# A helical minibinder against a Kocuria PTS IIA subunit

A methionine in a loop of the target lies against both of the binder helices that meet it, next to a hydrophobic stretch of β-sheet edged with lysines and aspartates. The target is the IIA subunit of a glucose-subfamily phosphotransferase system (PTS) from Kocuria, possibly a single domain of it, and the binder is a 91-residue miniprotein. All structures and effects on binding described here come from a predictive model, not from experiments.

Target sequence: MSLQIRVPFAGRIMGLDEVPDPVFAQGMVGAGLALMPADDAATVEVVAPVAGTVLKAMPHAIALIAEDGTGILVHVGLDTVGLKGRGFEVLVEKKQAVQPGDPMLRVDAAVVREAGLSLCTPVVAMDTAPERLELEAAAGAHVEALGPLFALQPAP

Starting binder: RRRRLKERLEKLLDLFERIVRRIFDEDEEAEEVFEGFFEVFREKLRDGDPDVGFEDIPAIAEEFFKKLDPDDAIFLRLFLRQLMRQAERAR

The binder makes contact through helix 1, helix 4 and the adjoining loops. Each round applies a set of mutations to the incumbent, the best design so far, and is judged against it. Mutations always refer to the binder.

## Round 1: R3P/R22K/L78M

Binder Arg3, in a loop, has no steady contact with the target. Arg22 in helix 1 forms salt bridges with target Asp21 and Asp79, and Leu78 in helix 4 rests on target Met126 and Asp127.

The variant ranks better and becomes the incumbent, so all three mutations carry forward. Lys22 keeps the salt bridges and also packs against target Asp21 and Val23, while Met78 extends to target Ile65 and Gly71. Pro3 stays off the interface, and binder Gln82 loses a backbone hydrogen bond to target Asp127. The longer, flexible methionine plausibly covers more of the sheet, though its contribution is not isolated.

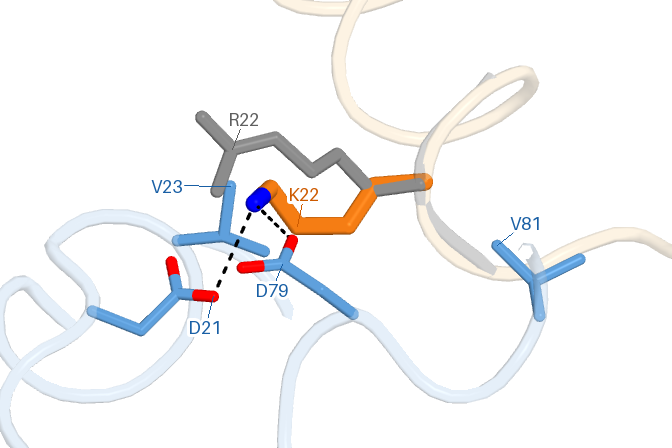
R22K beside target Asp21, Val23, Asp79 and Val81, with the old side chain in gray, the new one in orange and target residues in blue. Here and below, any dashes link polar atoms that lie close in one sampled model; some don't hold up in repeat predictions, and the text doesn't count them.

## Round 2: I19A/D25G/V40E

In helix 1, binder Ile19 lies on target Val23 and Met28. Asp25, in the following loop, touches target Met58, and Val40 in helix 2 is away from the interface.

The calculation disfavors this set. Ala19 reaches only Val23, Gly25 merely grazes target Val81, and Glu40 finds no partner. Binder Ile23 also shifts from target Phe24 toward Met58. Trimming two interface side chains probably costs packing, and the glycine may loosen the loop.

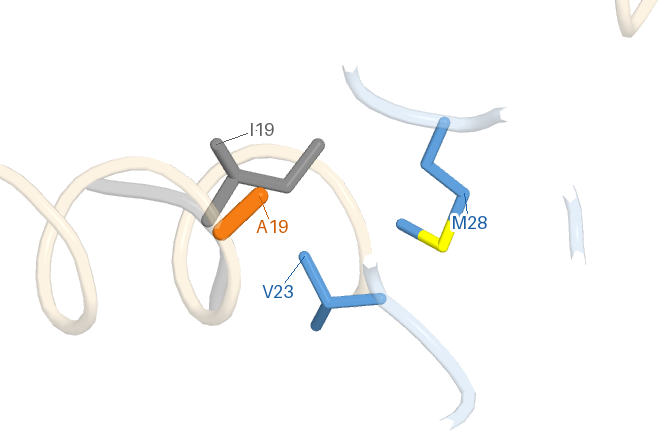
I19A with target Val23 and Met28.

## Round 3: L15Q/Q82N/A87K

Binder Leu15 in helix 1 contacts target Met28. Gln82 in helix 4 hydrogen-bonds to the backbone of target Gly27 and Thr128 and packs against Met28, Val29, Gly30 and Asp127. Ala87 has no regular partner.

Predicted affinity is essentially unchanged, and the incumbent stays. Gln15 still lies on Met28, and Lys87 makes no steady contact. The shorter Asn82 bonds to the backbone of Gly27 and Met28 and remains against Val29 and Asp127, which suggests that either amide can serve this loop.

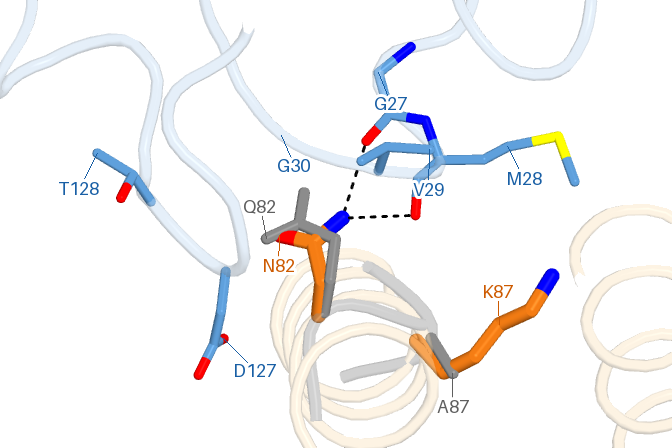
Q82N and A87K, shown with target Gly27 to Gly30, Asp127 and Thr128.

## Round 4: I23D/D71Q/R81N

Binder Ile23, at the end of helix 1, packs against target Phe24 and His75 and makes a backbone hydrogen bond to His60. In helix 4, Asp71 touches target Leu55 and Lys94 and pairs with Lys95, while Arg81 pairs with target Asp127.

This design ranks far worse. Asp23 only brushes target Met58, His60 and Val81, and other helix 1 contacts fall away. Gln71 and Asn81 stay beside their partners, Asn81 with a hydrogen bond, but neither can form a salt bridge. A carboxylate is likely a poor match for the aromatic surface that isoleucine covered, and the lost charge pairs may add to the cost.

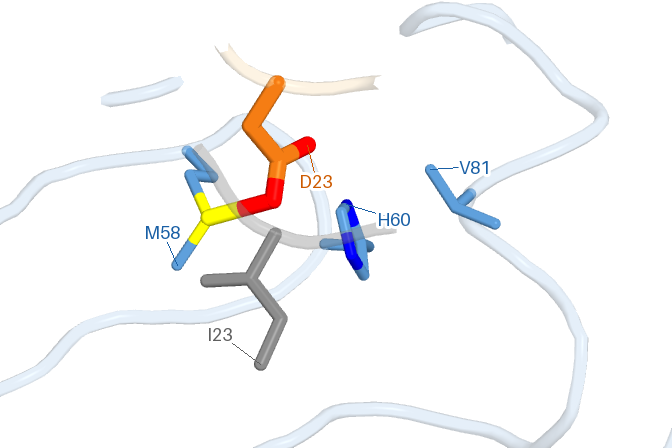
I23D near target Met58, His60 and Val81, with the old binder laid onto the new pose.

## Round 5: K22I/Q82I/L83F

Binder Lys22 bridges target Asp21 and Asp79, Gln82 bonds to the backbone of target Gly27 and Thr128, and Leu83 in helix 4 sits on target Met28.

Predicted affinity is much lower. Ile22 has just a glancing contact with target His60, Ile82 packs on Val29 and Asp127 without hydrogen bonds, and Phe83 has no steady contact. Binder Ile19 also comes off target Val23 and Met28. The added hydrophobic bulk apparently cannot make up for the polar interactions it replaces.

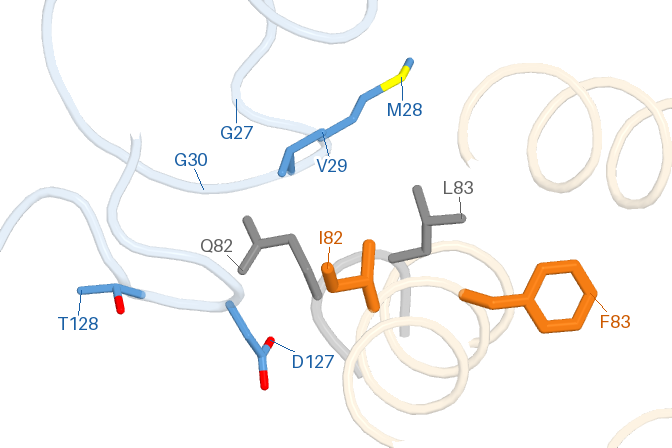
Q82I and L83F with target Gly27 to Gly30, Asp127 and Thr128.

## Round 6: I23N/M78L/R81M

Binder Ile23 covers target Phe24 and His75, Met78 spans target Ile65, Gly71, Met126 and Asp127, and Arg81 forms a salt bridge with Asp127.

The calculation strongly disfavors the variant and cannot place it with confidence, so there are no new contacts to read. Leu78 simply restores the starting residue and is unlikely to explain so much. As in round 4, position 23 turns polar while position 81 loses its charge, and the two effects cannot be separated.

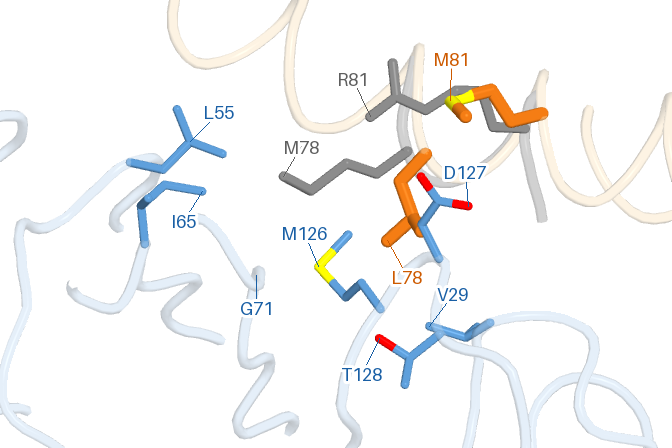
M78L and R81M near target Ile65, Gly71, Met126 and Asp127, with the variant laid onto the earlier design's pose.

## Round 7: L15Y/F75S/M78L

Binder Phe75 in helix 4 is set among target Leu55, Lys56, Met58, Ala63, Leu73 and Met126. Met78 packs beside it on target Ile65 and Met126, and Leu15 touches target Met28.

The result ranks far below the incumbent, with no reliable binding mode. Serine would leave the largely nonpolar space around the phenyl ring unfilled. That is the likeliest cause, although the other mutations may contribute.

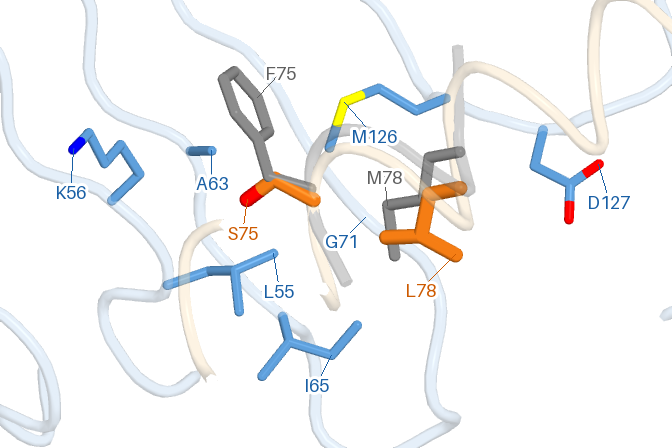
M78L and F75S with target Leu55, Lys56, Ala63, Ile65 and Met126.

## Round 8: R21Y/F75Y/R81F

Binder Arg21 in helix 1 only skims target Val81. Phe75 occupies the hydrophobic patch around target Ala63 and Leu73, and Arg81 pairs with target Asp127.

Predicted affinity falls sharply, and the placement of the binder is uncertain. Tyrosine adds only a hydroxyl at position 75, but that group may find neither room nor a hydrogen-bond partner. Phe81 also forfeits the charge that complements Asp127.

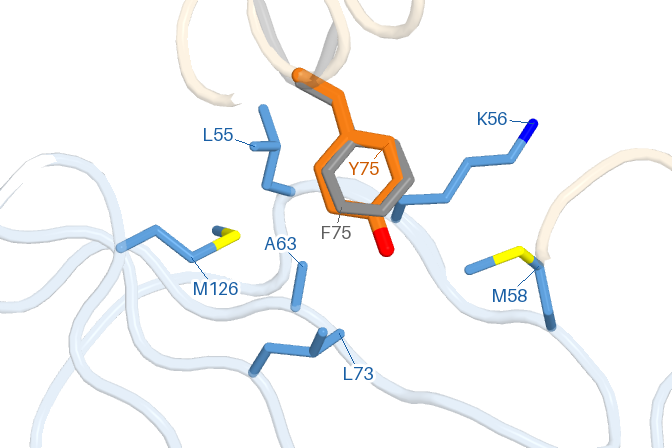
F75Y among target Leu55, Lys56, Met58, Ala63, Leu73 and Met126.

## Round 9: D69N/F75Y/M78L

Binder Asp69, in the loop before helix 4, forms a salt bridge with target Lys94. Phe75 and Met78 lie side by side on the target's sheet, both touching Met126.

Here too the design ranks far worse and has no trustworthy pose. Arg81 is intact this time, which strengthens the suspicion against Tyr75. Neutralizing Asp69 and shortening residue 78 could still share the blame.

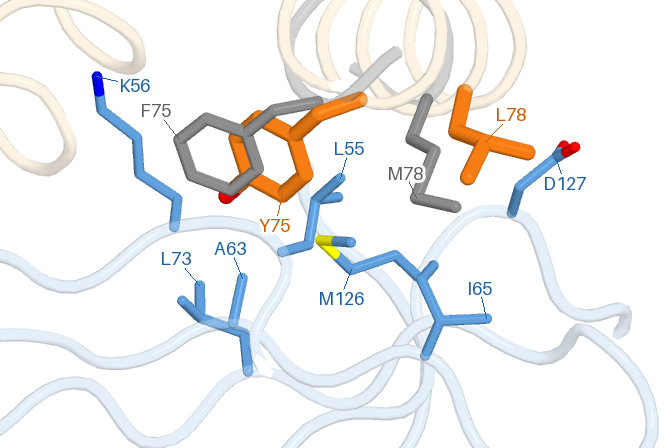
F75Y and M78L with target Leu55, Ala63, Ile65, Leu73 and Met126.

## Round 10: L15F/F75Y/Q82E

Binder Leu15 rests on target Met28, Phe75 reaches across the sheet to target Leu55 and Leu73, and Gln82 bonds to the backbone of target Gly27 and Thr128.

This combination is heavily disfavored by the calculation. Phe15 keeps the Met28 contact, but Tyr75 loses Leu55 and Leu73, as though the ring no longer seats fully. Glu82 bonds to the backbone of target Asp127 in place of the earlier partners and brings a negative charge close to that aspartate. Poorer packing and repulsion probably both count.

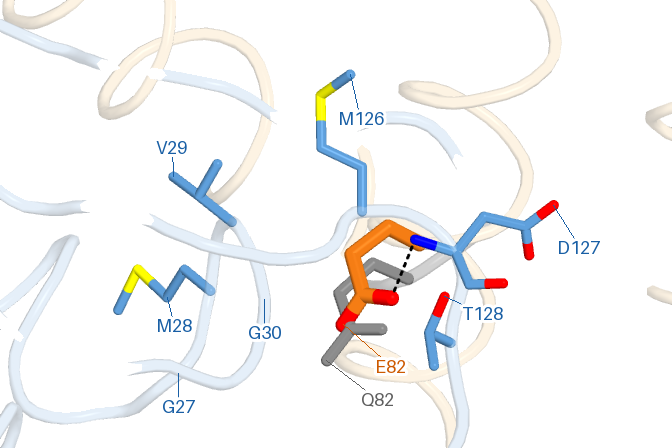
Q82E with target Gly27 to Gly30 and Met126 to Thr128.

## Round 11: I23V/M78R/Q82N

Binder Ile23 lies against target Phe24 and His75, Met78 reaches target Ile65, and Gln82 links the target loops carrying Gly27 and Thr128.

The variant ranks much worse. Val23 retains His75 and the backbone bond to target His60 but loses Phe24. Arg78 bonds to the backbone of target Gly69 and gives up Ile65. Asn82 bonds to target Gly27 and Met28, as it does in the neutral round 3, so the reduced hydrophobic contact at positions 23 and 78 is the more likely problem.

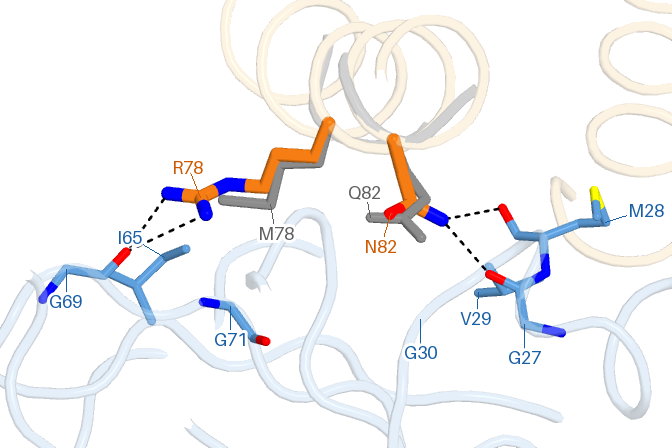
Q82N and M78R with target Gly27 to Gly30, Ile65, Gly69 and Gly71.

## Round 12: K22R/D72G/L83V

Binder Lys22 pairs with target Asp21 and Asp79 and touches Val23. In helix 4, Asp72 forms a salt bridge with target Lys56, and Leu83 packs against target Met28.

Predicted affinity is lower. Arg22 keeps the salt bridges without the extra packing, Gly72 loses Lys56, and Val83 scarcely reaches Met28. Several modest losses seem to add up, and glycine may also weaken the helix.

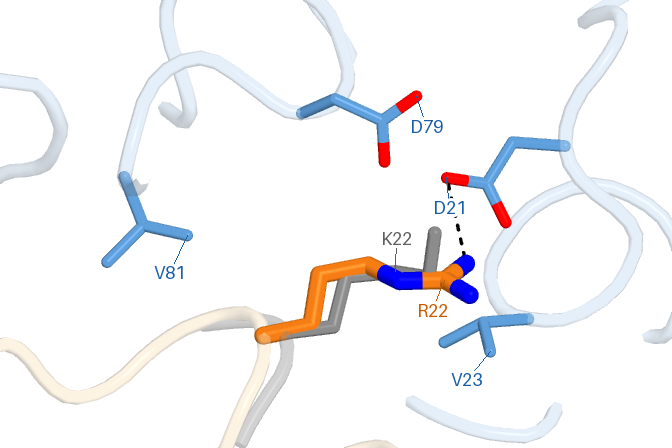
K22R beside target Asp21, Val23, Asp79 and Val81.

## Round 13: R18K/D72K/Q82M

Binder Arg18 in helix 1 leans on target Val23, Asp72 pairs with target Lys56, and Gln82 hydrogen-bonds to the backbone of target Gly27 and Thr128.

The calculation ranks this one far lower and settles on no dependable pose. Lys72 would put a positive charge opposite Lys56, and Met82 lacks the amide that bonds to the loops. Either looks more disruptive than the conservative R18K.

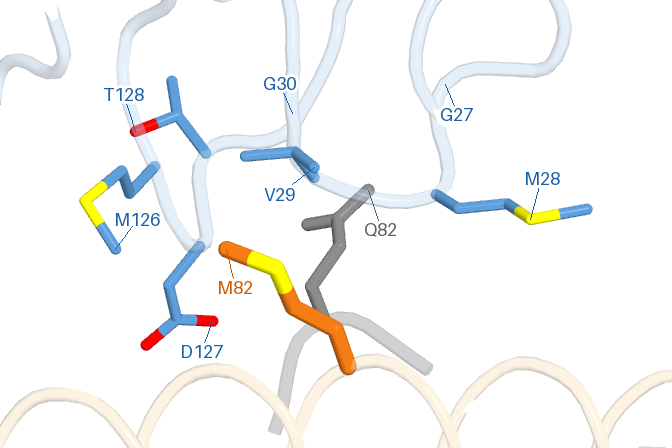
Q82M near target Gly27 to Gly30 and Met126 to Thr128, with the variant laid onto the earlier design's pose.

## Round 14: L15Q/R18E/Q82N

Binder Leu15 and Arg18 contact target Met28 and Val23, respectively, while Gln82 bonds to the backbone of target Gly27 and Thr128.

The calculation favors this design, and it takes over as the incumbent with all three mutations. Gln15 and Glu18 keep their predecessors' partners. Asn82 bonds to the backbone of target Gly27 and Met28 and adds a backbone hydrogen bond with Asp127. Binder Asp25 gains a salt bridge to target Lys56, although Ile19 and Lys22 lose their packing on Val23.

Round 3 has the same L15Q/Q82N pair with A87K in place of R18E and shows no gain. That points toward Glu18, or the absence of Lys87, but their own contacts do not explain the difference.

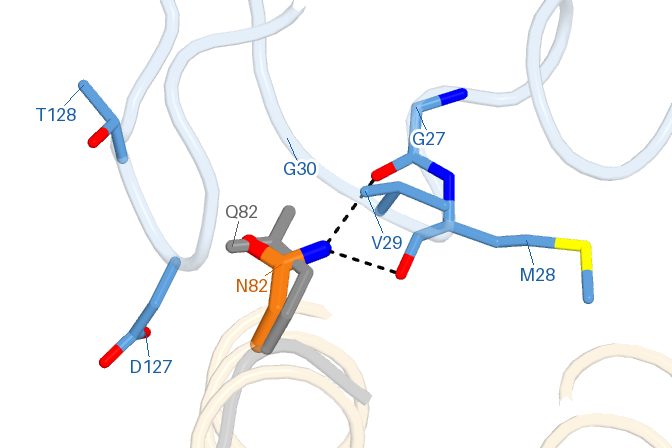
Q82N with target Gly27 to Gly30, Asp127 and Thr128.

## Round 15: R21Y/F24L/R77T

Binder Arg21 grazes target Val81, Phe24 in the loop after helix 1 lies against target Lys56, and Arg77 in helix 4 makes no steady contact.

The ranking hardly moves, so the incumbent is retained. Tyr21 remains marginal, Thr77 stays off the target, and Leu24 packs on target Met58 instead of Lys56. Binder Asp25 loses its salt bridge to Lys56. These positions appear tolerant, which also makes R21Y an unlikely cause of the drop in round 8.

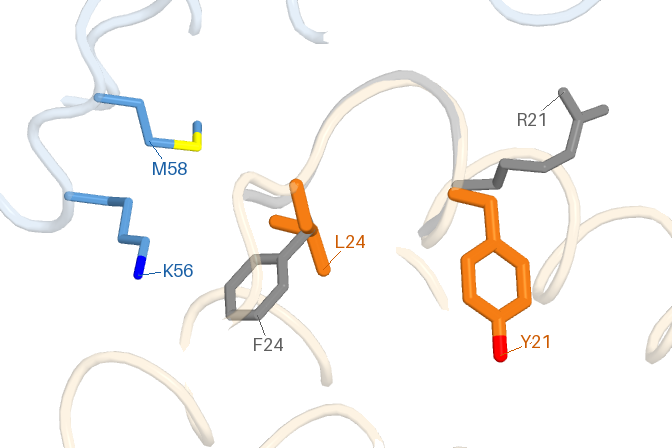
F24L and R21Y, shown with target Lys56 and Met58.

## The final design

The best design is that of round 14, carrying R3P/L15Q/R18E/R22K/L78M/Q82N. It ranks better than the start, and its interface is predicted with confidence.

Final binder: RRPRLKERLEKLLDQFEEIVRKIFDEDEEAEEVFEGFFEVFREKLRDGDPDVGFEDIPAIAEEFFKKLDPDDAIFLRMFLRNLMRQAERAR

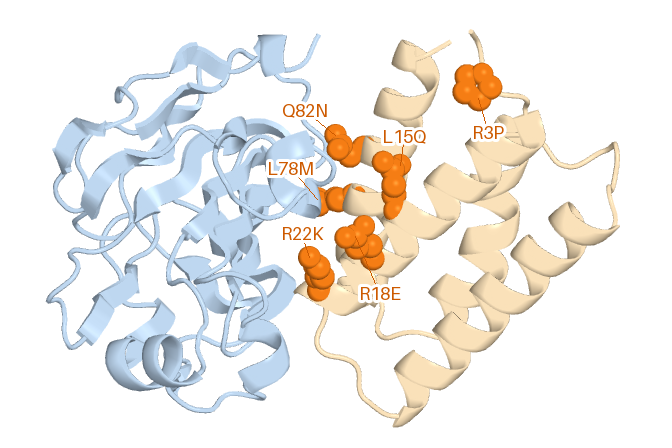
The final complex, with the target in pale blue, the binder in pale orange and the side chains that differ from the start as orange spheres.

## What this target wants from a binder

Because the mutations come in sets, preferences at single positions are inferences. The predictions favor a hydrophobic center, with binder Phe75 on the patch around target Leu55, Met58, Ala63, Leu73 and Met126, Met78 reaching target Ile65, and Ile23 against target Phe24 and His75. Every design that replaces Phe75 or Ile23 ranks far worse, even with tyrosine or valine. Binder Ile19 and Leu83 seem best left as they are around target Met28, whereas position 15 accepts glutamine.

At binder position 82, the predictions favor a neutral amide, asparagine or glutamine, that can hydrogen-bond to the backbone of the target's Gly27 loop. Hydrophobic and acidic replacements appear only in designs that rank far worse.

Around the rim, they favor complementary charges. Binder Lys22 faces target Asp21 and Asp79, Arg81 and Arg85 face Asp127, and Arg89 faces Glu131, while binder Asp25, Asp69, Asp71 and Asp72 meet target Lys56, Lys94 and Lys95. On this computed evidence, a designer should avoid neutralizing or reversing those charges, shrinking the central side chains, or putting polar groups into the hydrophobic patches.